User: The target is a biotin attachment protein from Thermoprotei: MRSISLSEELWPRRGGWRGRVVSILKNPGDRVSMGEAVAEIEIEKAILVIESPFDGVVREVIAKPGSSVEPGSELMRVEVFGEDQDKGVGGQ
The starting binder is a nanobody: QVQLQESGGGLVQAGGSLRLSCAASGRTFSIQIMGWFRQAPGKEREFVAAVNRSGFTKYYADSVKGRFTISRDNAKNTVFLQMNSLKPEDTAVYYCAGDRSPNISLAADDYDYWGKGTQVTVSS
Where do they meet?

Advisor: All structures and outcomes here are computed predictions, so real binding may differ. Numbering is sequential along each chain rather than following an antibody scheme.

The site has two parts. Along a target strand, binder Lys58 and Tyr60 form backbone hydrogen bonds with Val49 and Ile47, while binder Lys58 and Lys65 form salt bridges with Glu51 and Glu40. Nearby in CDR2, Phe56 rests against target Met34, Gly35 and Glu51, and Tyr59 bonds to the backbone of target Leu10. The second part is a target loop carrying Arg13 and Arg14, which CDR3 meets with Asp99 and Asp110.

User: What does the first trial, T57V/L106F, do?

Advisor: It outperforms the starting design in silico and becomes the baseline. Binder Val57 keeps threonine's contact with target Leu10, while Phe106 reaches target Pro12 as well as Ala46. Extra hydrophobic packing may help, though neither mutation is tested alone.

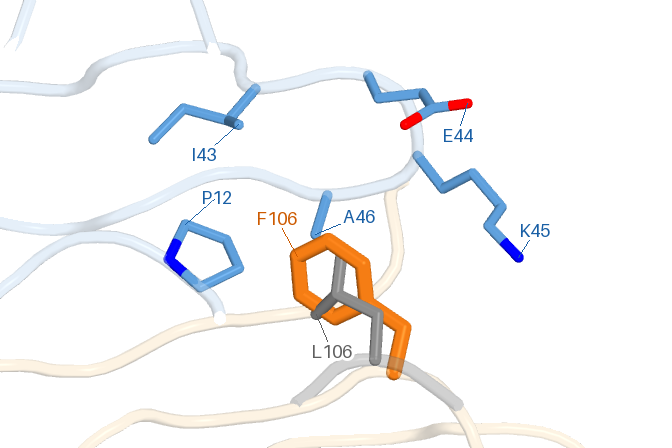
L106F near target Pro12, Ile43 and Ala46, with the old side chain gray, the new one orange and the target blue. Only one of the repeated predictions is pictured each time, with dashes for its possible hydrogen bonds; the discussion ignores those that don't recur across predictions.

User: What about F56E/V57T/F106T on that baseline?

Advisor: Predicted affinity decreases sharply, and the binder has no reliable placement. In the baseline, Phe56 covers the target patch around Met34 and Pro53, Val57 meets Leu10, and Phe106 meets Pro12 and Ala46. Polar replacements probably suit these surfaces poorly, and Glu56 might repel target Glu51.

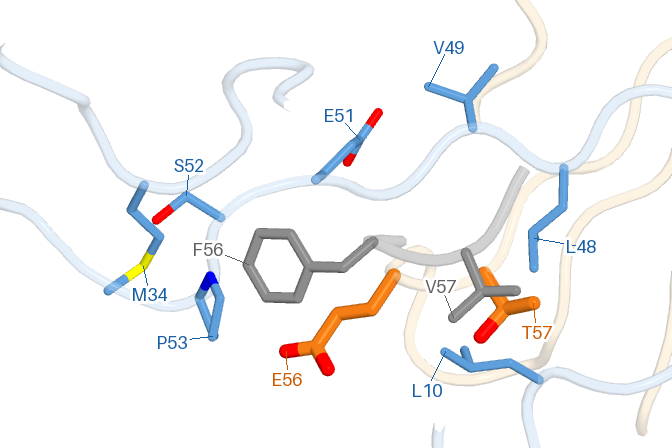
F56E and V57T near target Leu10, Met34 and Glu51.

User: How does Y59P/S105P/D110G fare?

Advisor: It underperforms badly in silico, leaving the binding geometry uncertain. The mutations remove the tyrosine that bonds to target Leu10, the serine against Arg13 and the aspartate paired with Arg14. The prolines may also distort the binder's backbone.

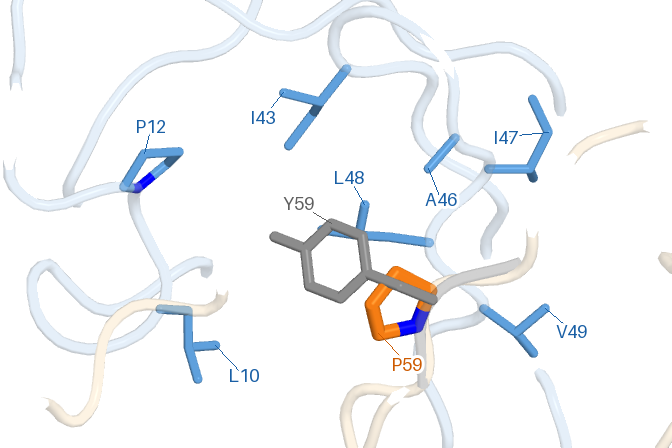
Y59P near target Leu10, Pro12, Ile43 and Leu48.

User: And N103K/I104L?

Advisor: Predicted affinity decreases. Binder Lys103 touches target Glu9 and Arg13 but lacks asparagine's hydrogen bonds to Glu9, Trp11 and Arg13. Leu104 keeps the backbone bond to Arg13. A positive charge beside that arginine is a plausible liability.

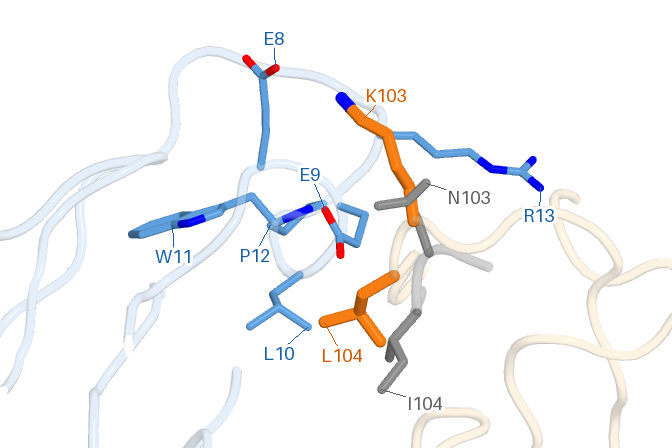
N103K and I104L beside target Glu9, Trp11 and Arg13.

User: What happens with P102E/I104S?

Advisor: This pair underperforms in silico. Binder position 102 only grazes target Glu9 either way, and 104 retains its backbone bond to Arg13. That arginine loses binder Ser105 but gains a salt bridge with Asp110, so the contacts offer no clear explanation.

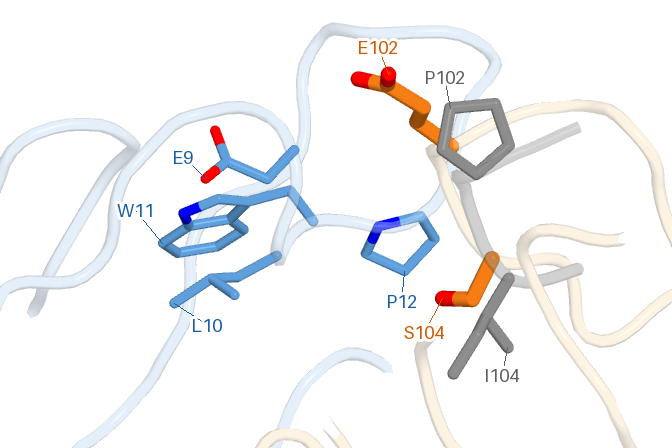
P102E and I104S near target Glu9, Trp11 and Pro12.

User: What does F56A/K58T/D99Q do?

Advisor: Predicted affinity decreases steeply, with no dependable model of the complex. The binder gives up the Phe56 ring and two charges, those of Lys58 facing target Glu51 and Asp99 facing Arg13. Any of these losses could contribute.

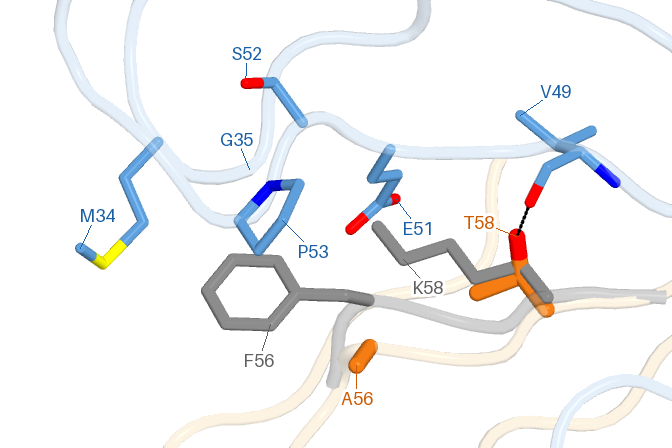
F56A and K58T near target Met34, Val49 and Glu51.

User: And F56Q/D99A?

Advisor: It underperforms the baseline in silico. Binder Gln56 keeps target Pro53 but loses Met34, Gly35 and Glu51, including the backbone bond. Ala99 cannot form a salt bridge with target Arg13, and a new one from binder Asp110 apparently does not make up for the losses.

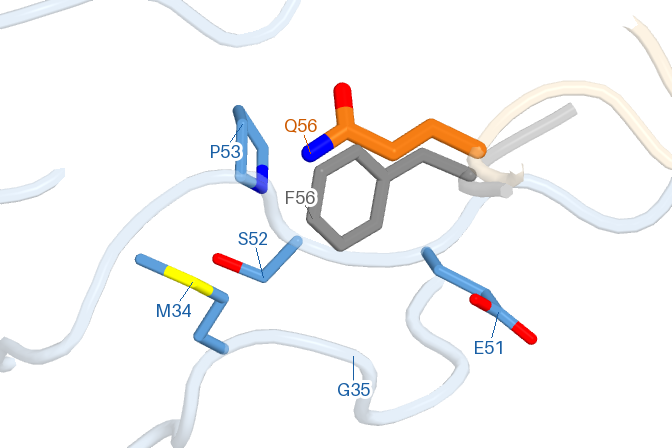
F56Q beside target Met34, Glu51 and Pro53.

User: How about V57T/N103T/D110T?

Advisor: Predicted affinity decreases. Binder Thr57 only brushes target Leu10. Thr103 lies against target Pro12 and Arg13 but drops the bonds to Glu9 and Trp11. Thr110 hydrogen-bonds to Arg13 and loses the Arg14 salt bridge, which binder Asp109 takes up. The cost cannot be assigned to one mutation.

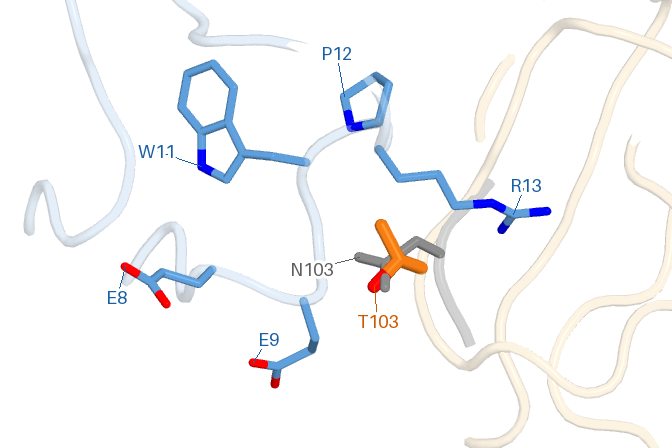
N103T near target Glu9, Trp11, Pro12 and Arg13.

User: What comes of S101D/N103T?

Advisor: Predicted affinity increases, and both mutations join the baseline. Binder Ser101 hardly reaches target Arg13, whereas Asp101 sits against it and forms a salt bridge. Thr103 again trades the bonds to target Glu9 and Trp11 for contact with Pro12, so those bonds appear dispensable. The new charge pair is a likely contributor, though it is not isolated.

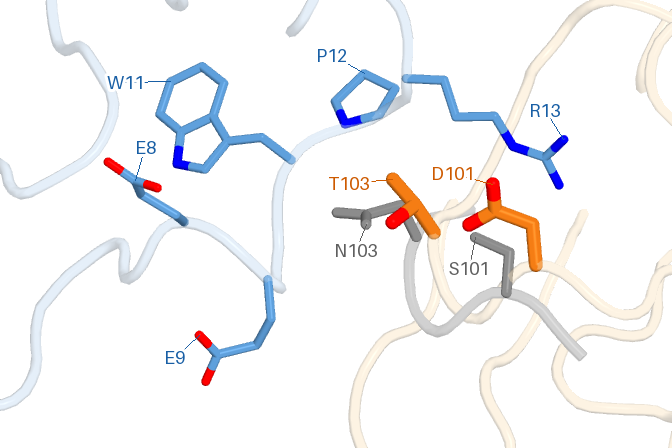
S101D and N103T beside target Pro12 and Arg13.

User: What does Y59F/D101S do from there?

Advisor: It underperforms in silico. Binder Phe59 touches more of the target's hydrophobic surface, adding Pro12 and Ile47, but has no hydroxyl for the backbone of Leu10. Ser101 offers target Arg13 a hydrogen bond in place of a salt bridge. Either polar loss could outweigh the added packing.

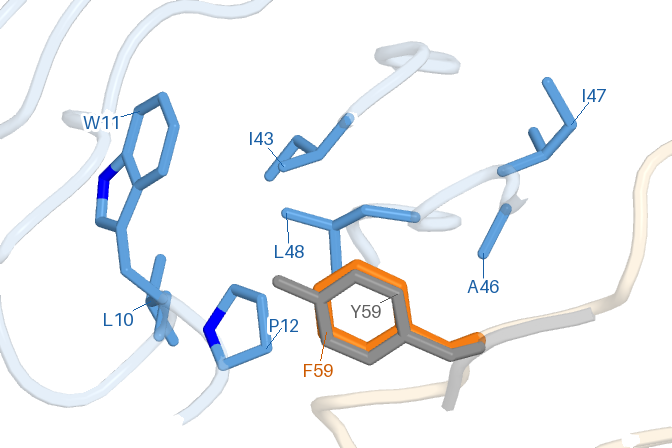
Y59F among target Leu10, Pro12, Ile43 and Leu48.

User: And F56I/D99P?

Advisor: Predicted affinity decreases greatly, and no trustworthy arrangement emerges. Binder Phe56 only skims target Val49 and Glu51 in this baseline, so its contacts explain little. Pro99 removes a salt bridge to target Arg13 and may reshape CDR3.

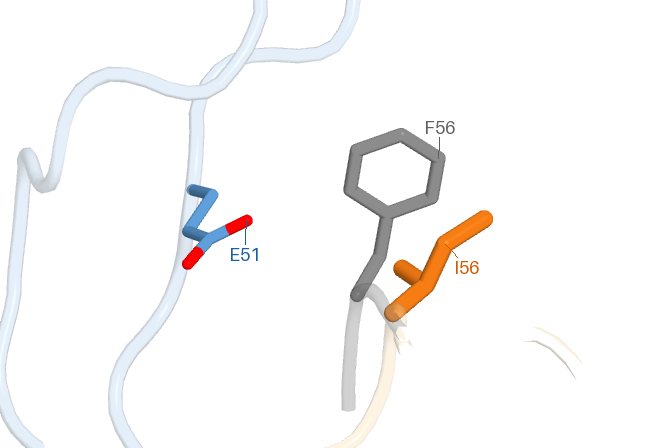
F56I beside target Glu51.

User: How does K58R/Y59K/D110G compare?

Advisor: It underperforms by a wide margin in silico, and the binder cannot be placed with confidence. Arg58 preserves the charge facing target Glu51, but Lys59 puts a charge where tyrosine meets target Ile43 and Leu48. Gly110 removes the partner of target Arg14. These two look more disruptive, though that is an inference.

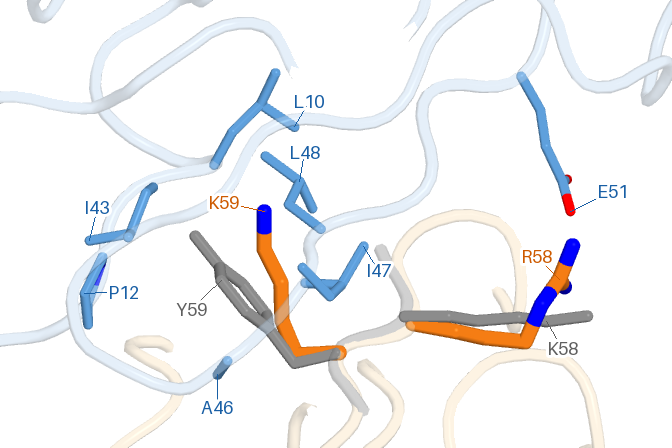
K58R and Y59K laid onto the earlier design's pose, near target Leu10, Leu48 and Glu51.

User: What about Q32S alone?

Advisor: Predicted affinity decreases. Neither residue at this CDR1 position makes lasting contact with the target, and binder Tyr59 even gains packing against target Leu10. The contacts do not account for the result.

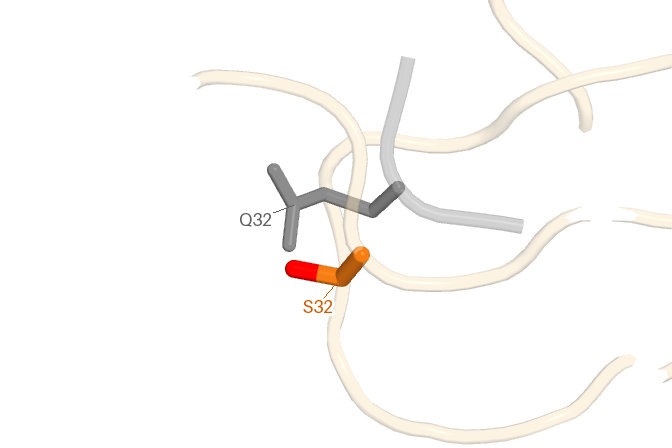
Q32S, with no target residue close enough to draw.

User: What is the effect of F29S/S30T/A107E?

Advisor: It outperforms the baseline in silico, so all three mutations carry forward. Binder positions 29 and 30 have no stable target contact before or after, and Glu107 comes just within reach of target Arg14. Elsewhere, binder Phe56 regains packing against target Glu51 and Pro53 and its backbone bond to Glu51. The benefit may be indirect, or partly electrostatic.

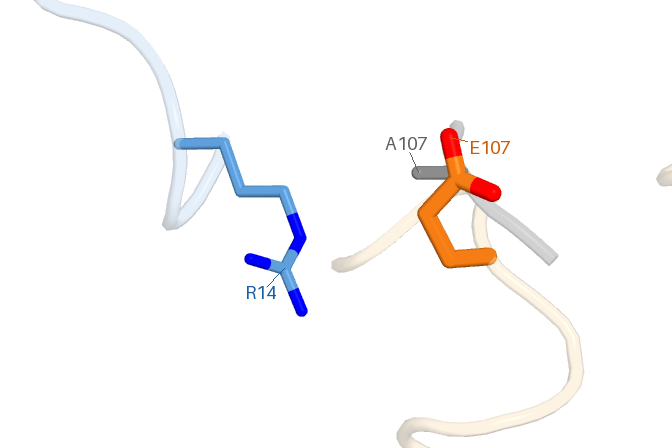
A107E near target Arg14.

User: And F56Y?

Advisor: Predicted affinity decreases. Binder Phe56 fits against target Met34, Gly35, Glu51, Ser52 and Pro53, whereas Tyr56 makes only glancing contacts and loses the backbone bond to Glu51. As this is the sole mutation, the patch seems to accommodate the added hydroxyl poorly.

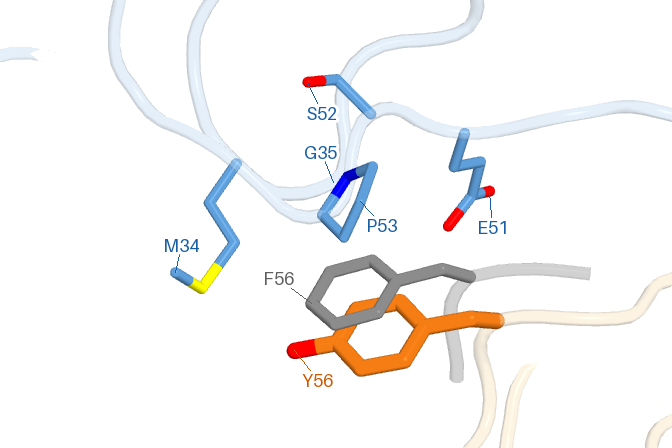
F56Y beside target Met34, Gly35, Glu51 and Pro53.

User: What does Y59F/E107Q give?

Advisor: It underperforms heavily in silico. Binder Phe59 again gains packing but loses the bond to target Leu10. Gln107 stays at the fringe of target Arg14, now without a complementary charge. Both trials containing Y59F lose ground, which suggests that the hydroxyl matters, although each also removes an acidic residue.

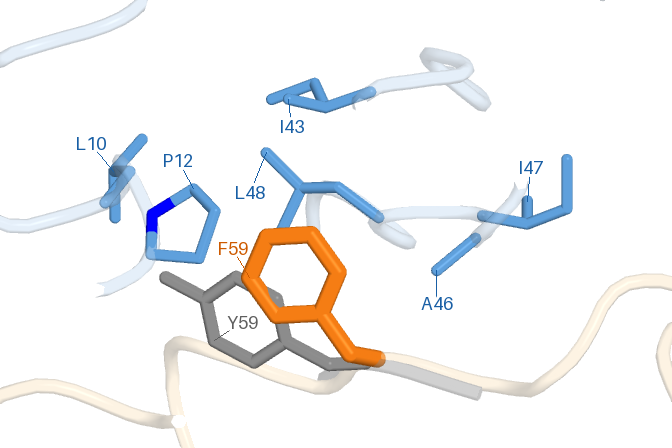
Y59F near target Leu10, Pro12, Ile47 and Leu48.

User: How about F56M/Y59W/I104V?

Advisor: There is a large decrease in predicted affinity. Binder Met56 fails to hold the patch that phenylalanine covers. Trp59 keeps a bond to target Leu10 but loses Ile43, and binder Val57 slips off target Leu48 and Ile50. Val104 preserves isoleucine's contacts, so the damage probably lies in CDR2.

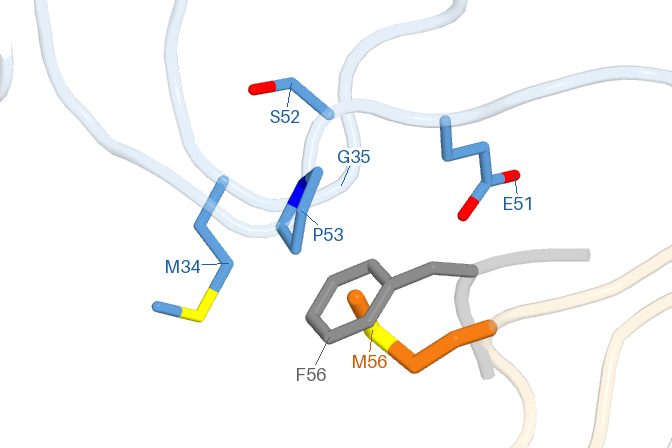
F56M near target Met34, Glu51 and Pro53.

User: And V57I?

Advisor: It outperforms the baseline in silico and is kept. Binder Ile57 touches target Leu10 and Ile50, as valine does, but no longer Leu48. The larger side chain may fill this hydrophobic space better, though the contacts alone do not show why.

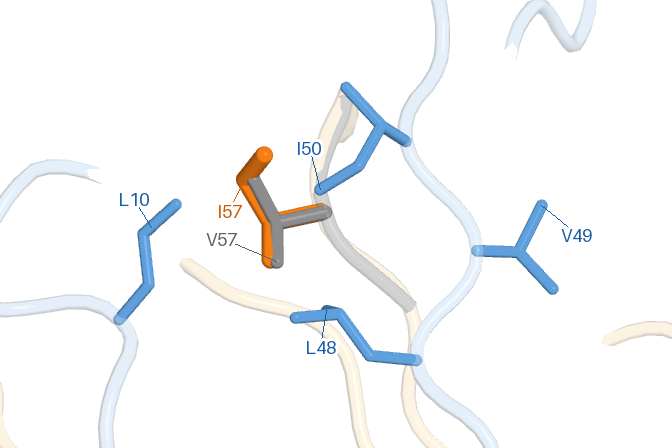
V57I among target Leu10, Leu48 and Ile50.

User: Which design is best overall?

Advisor: The one carrying F29S/S30T/T57I/S101D/N103T/L106F/A107E, which far outperforms the start in silico and has a confidently predicted interface.

Its sequence is: QVQLQESGGGLVQAGGSLRLSCAASGRTSTIQIMGWFRQAPGKEREFVAAVNRSGFIKYYADSVKGRFTISRDNAKNTVFLQMNSLKPEDTAVYYCAGDRDPTISFEADDYDYWGKGTQVTVSS

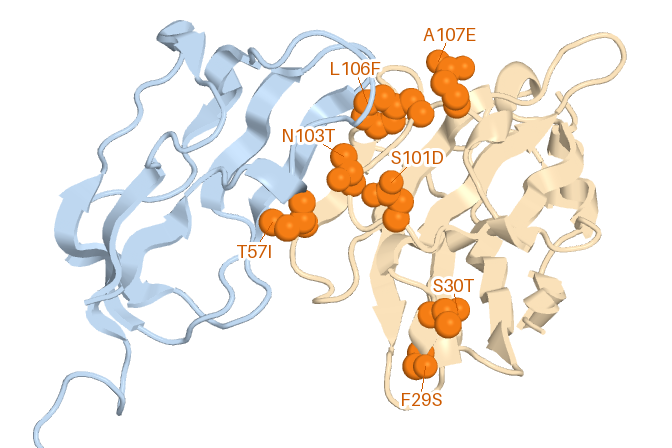
The final complex, with the target pale blue, the binder pale orange and side chains that differ from the start as orange spheres.

User: What does this target want from a binder?

Advisor: Along the target strand, the predictions favor backbone pairing from binder positions 56, 58 and 60, with Lys58 and Lys65 matching target Glu51 and Glu40. They favor phenylalanine at 56 for the target's Met34 and Pro53 patch, isoleucine at 57 against Leu10 and Ile50, and tyrosine at 59, which combines packing on Leu48 with a hydrogen bond to Leu10.

In CDR3, they favor acidic side chains: Asp99 and Asp101 for target Arg13, Asp110 for Arg14, and Glu107, which pairs with target Lys45 in the final model. Binder Thr103 and Ile104 hold Arg13 through backbone bonds, while Phe106 covers target Pro12, Ile43 and Ala46.

The predictions disfavor replacing binder Phe56, even with tyrosine, and changing Gln32 to serine despite its lack of contacts. On the less direct evidence of combined mutations, they also disfavor replacing Tyr59, removing those CDR3 acids, placing lysine beside target Arg13, and introducing proline or glycine at contact positions.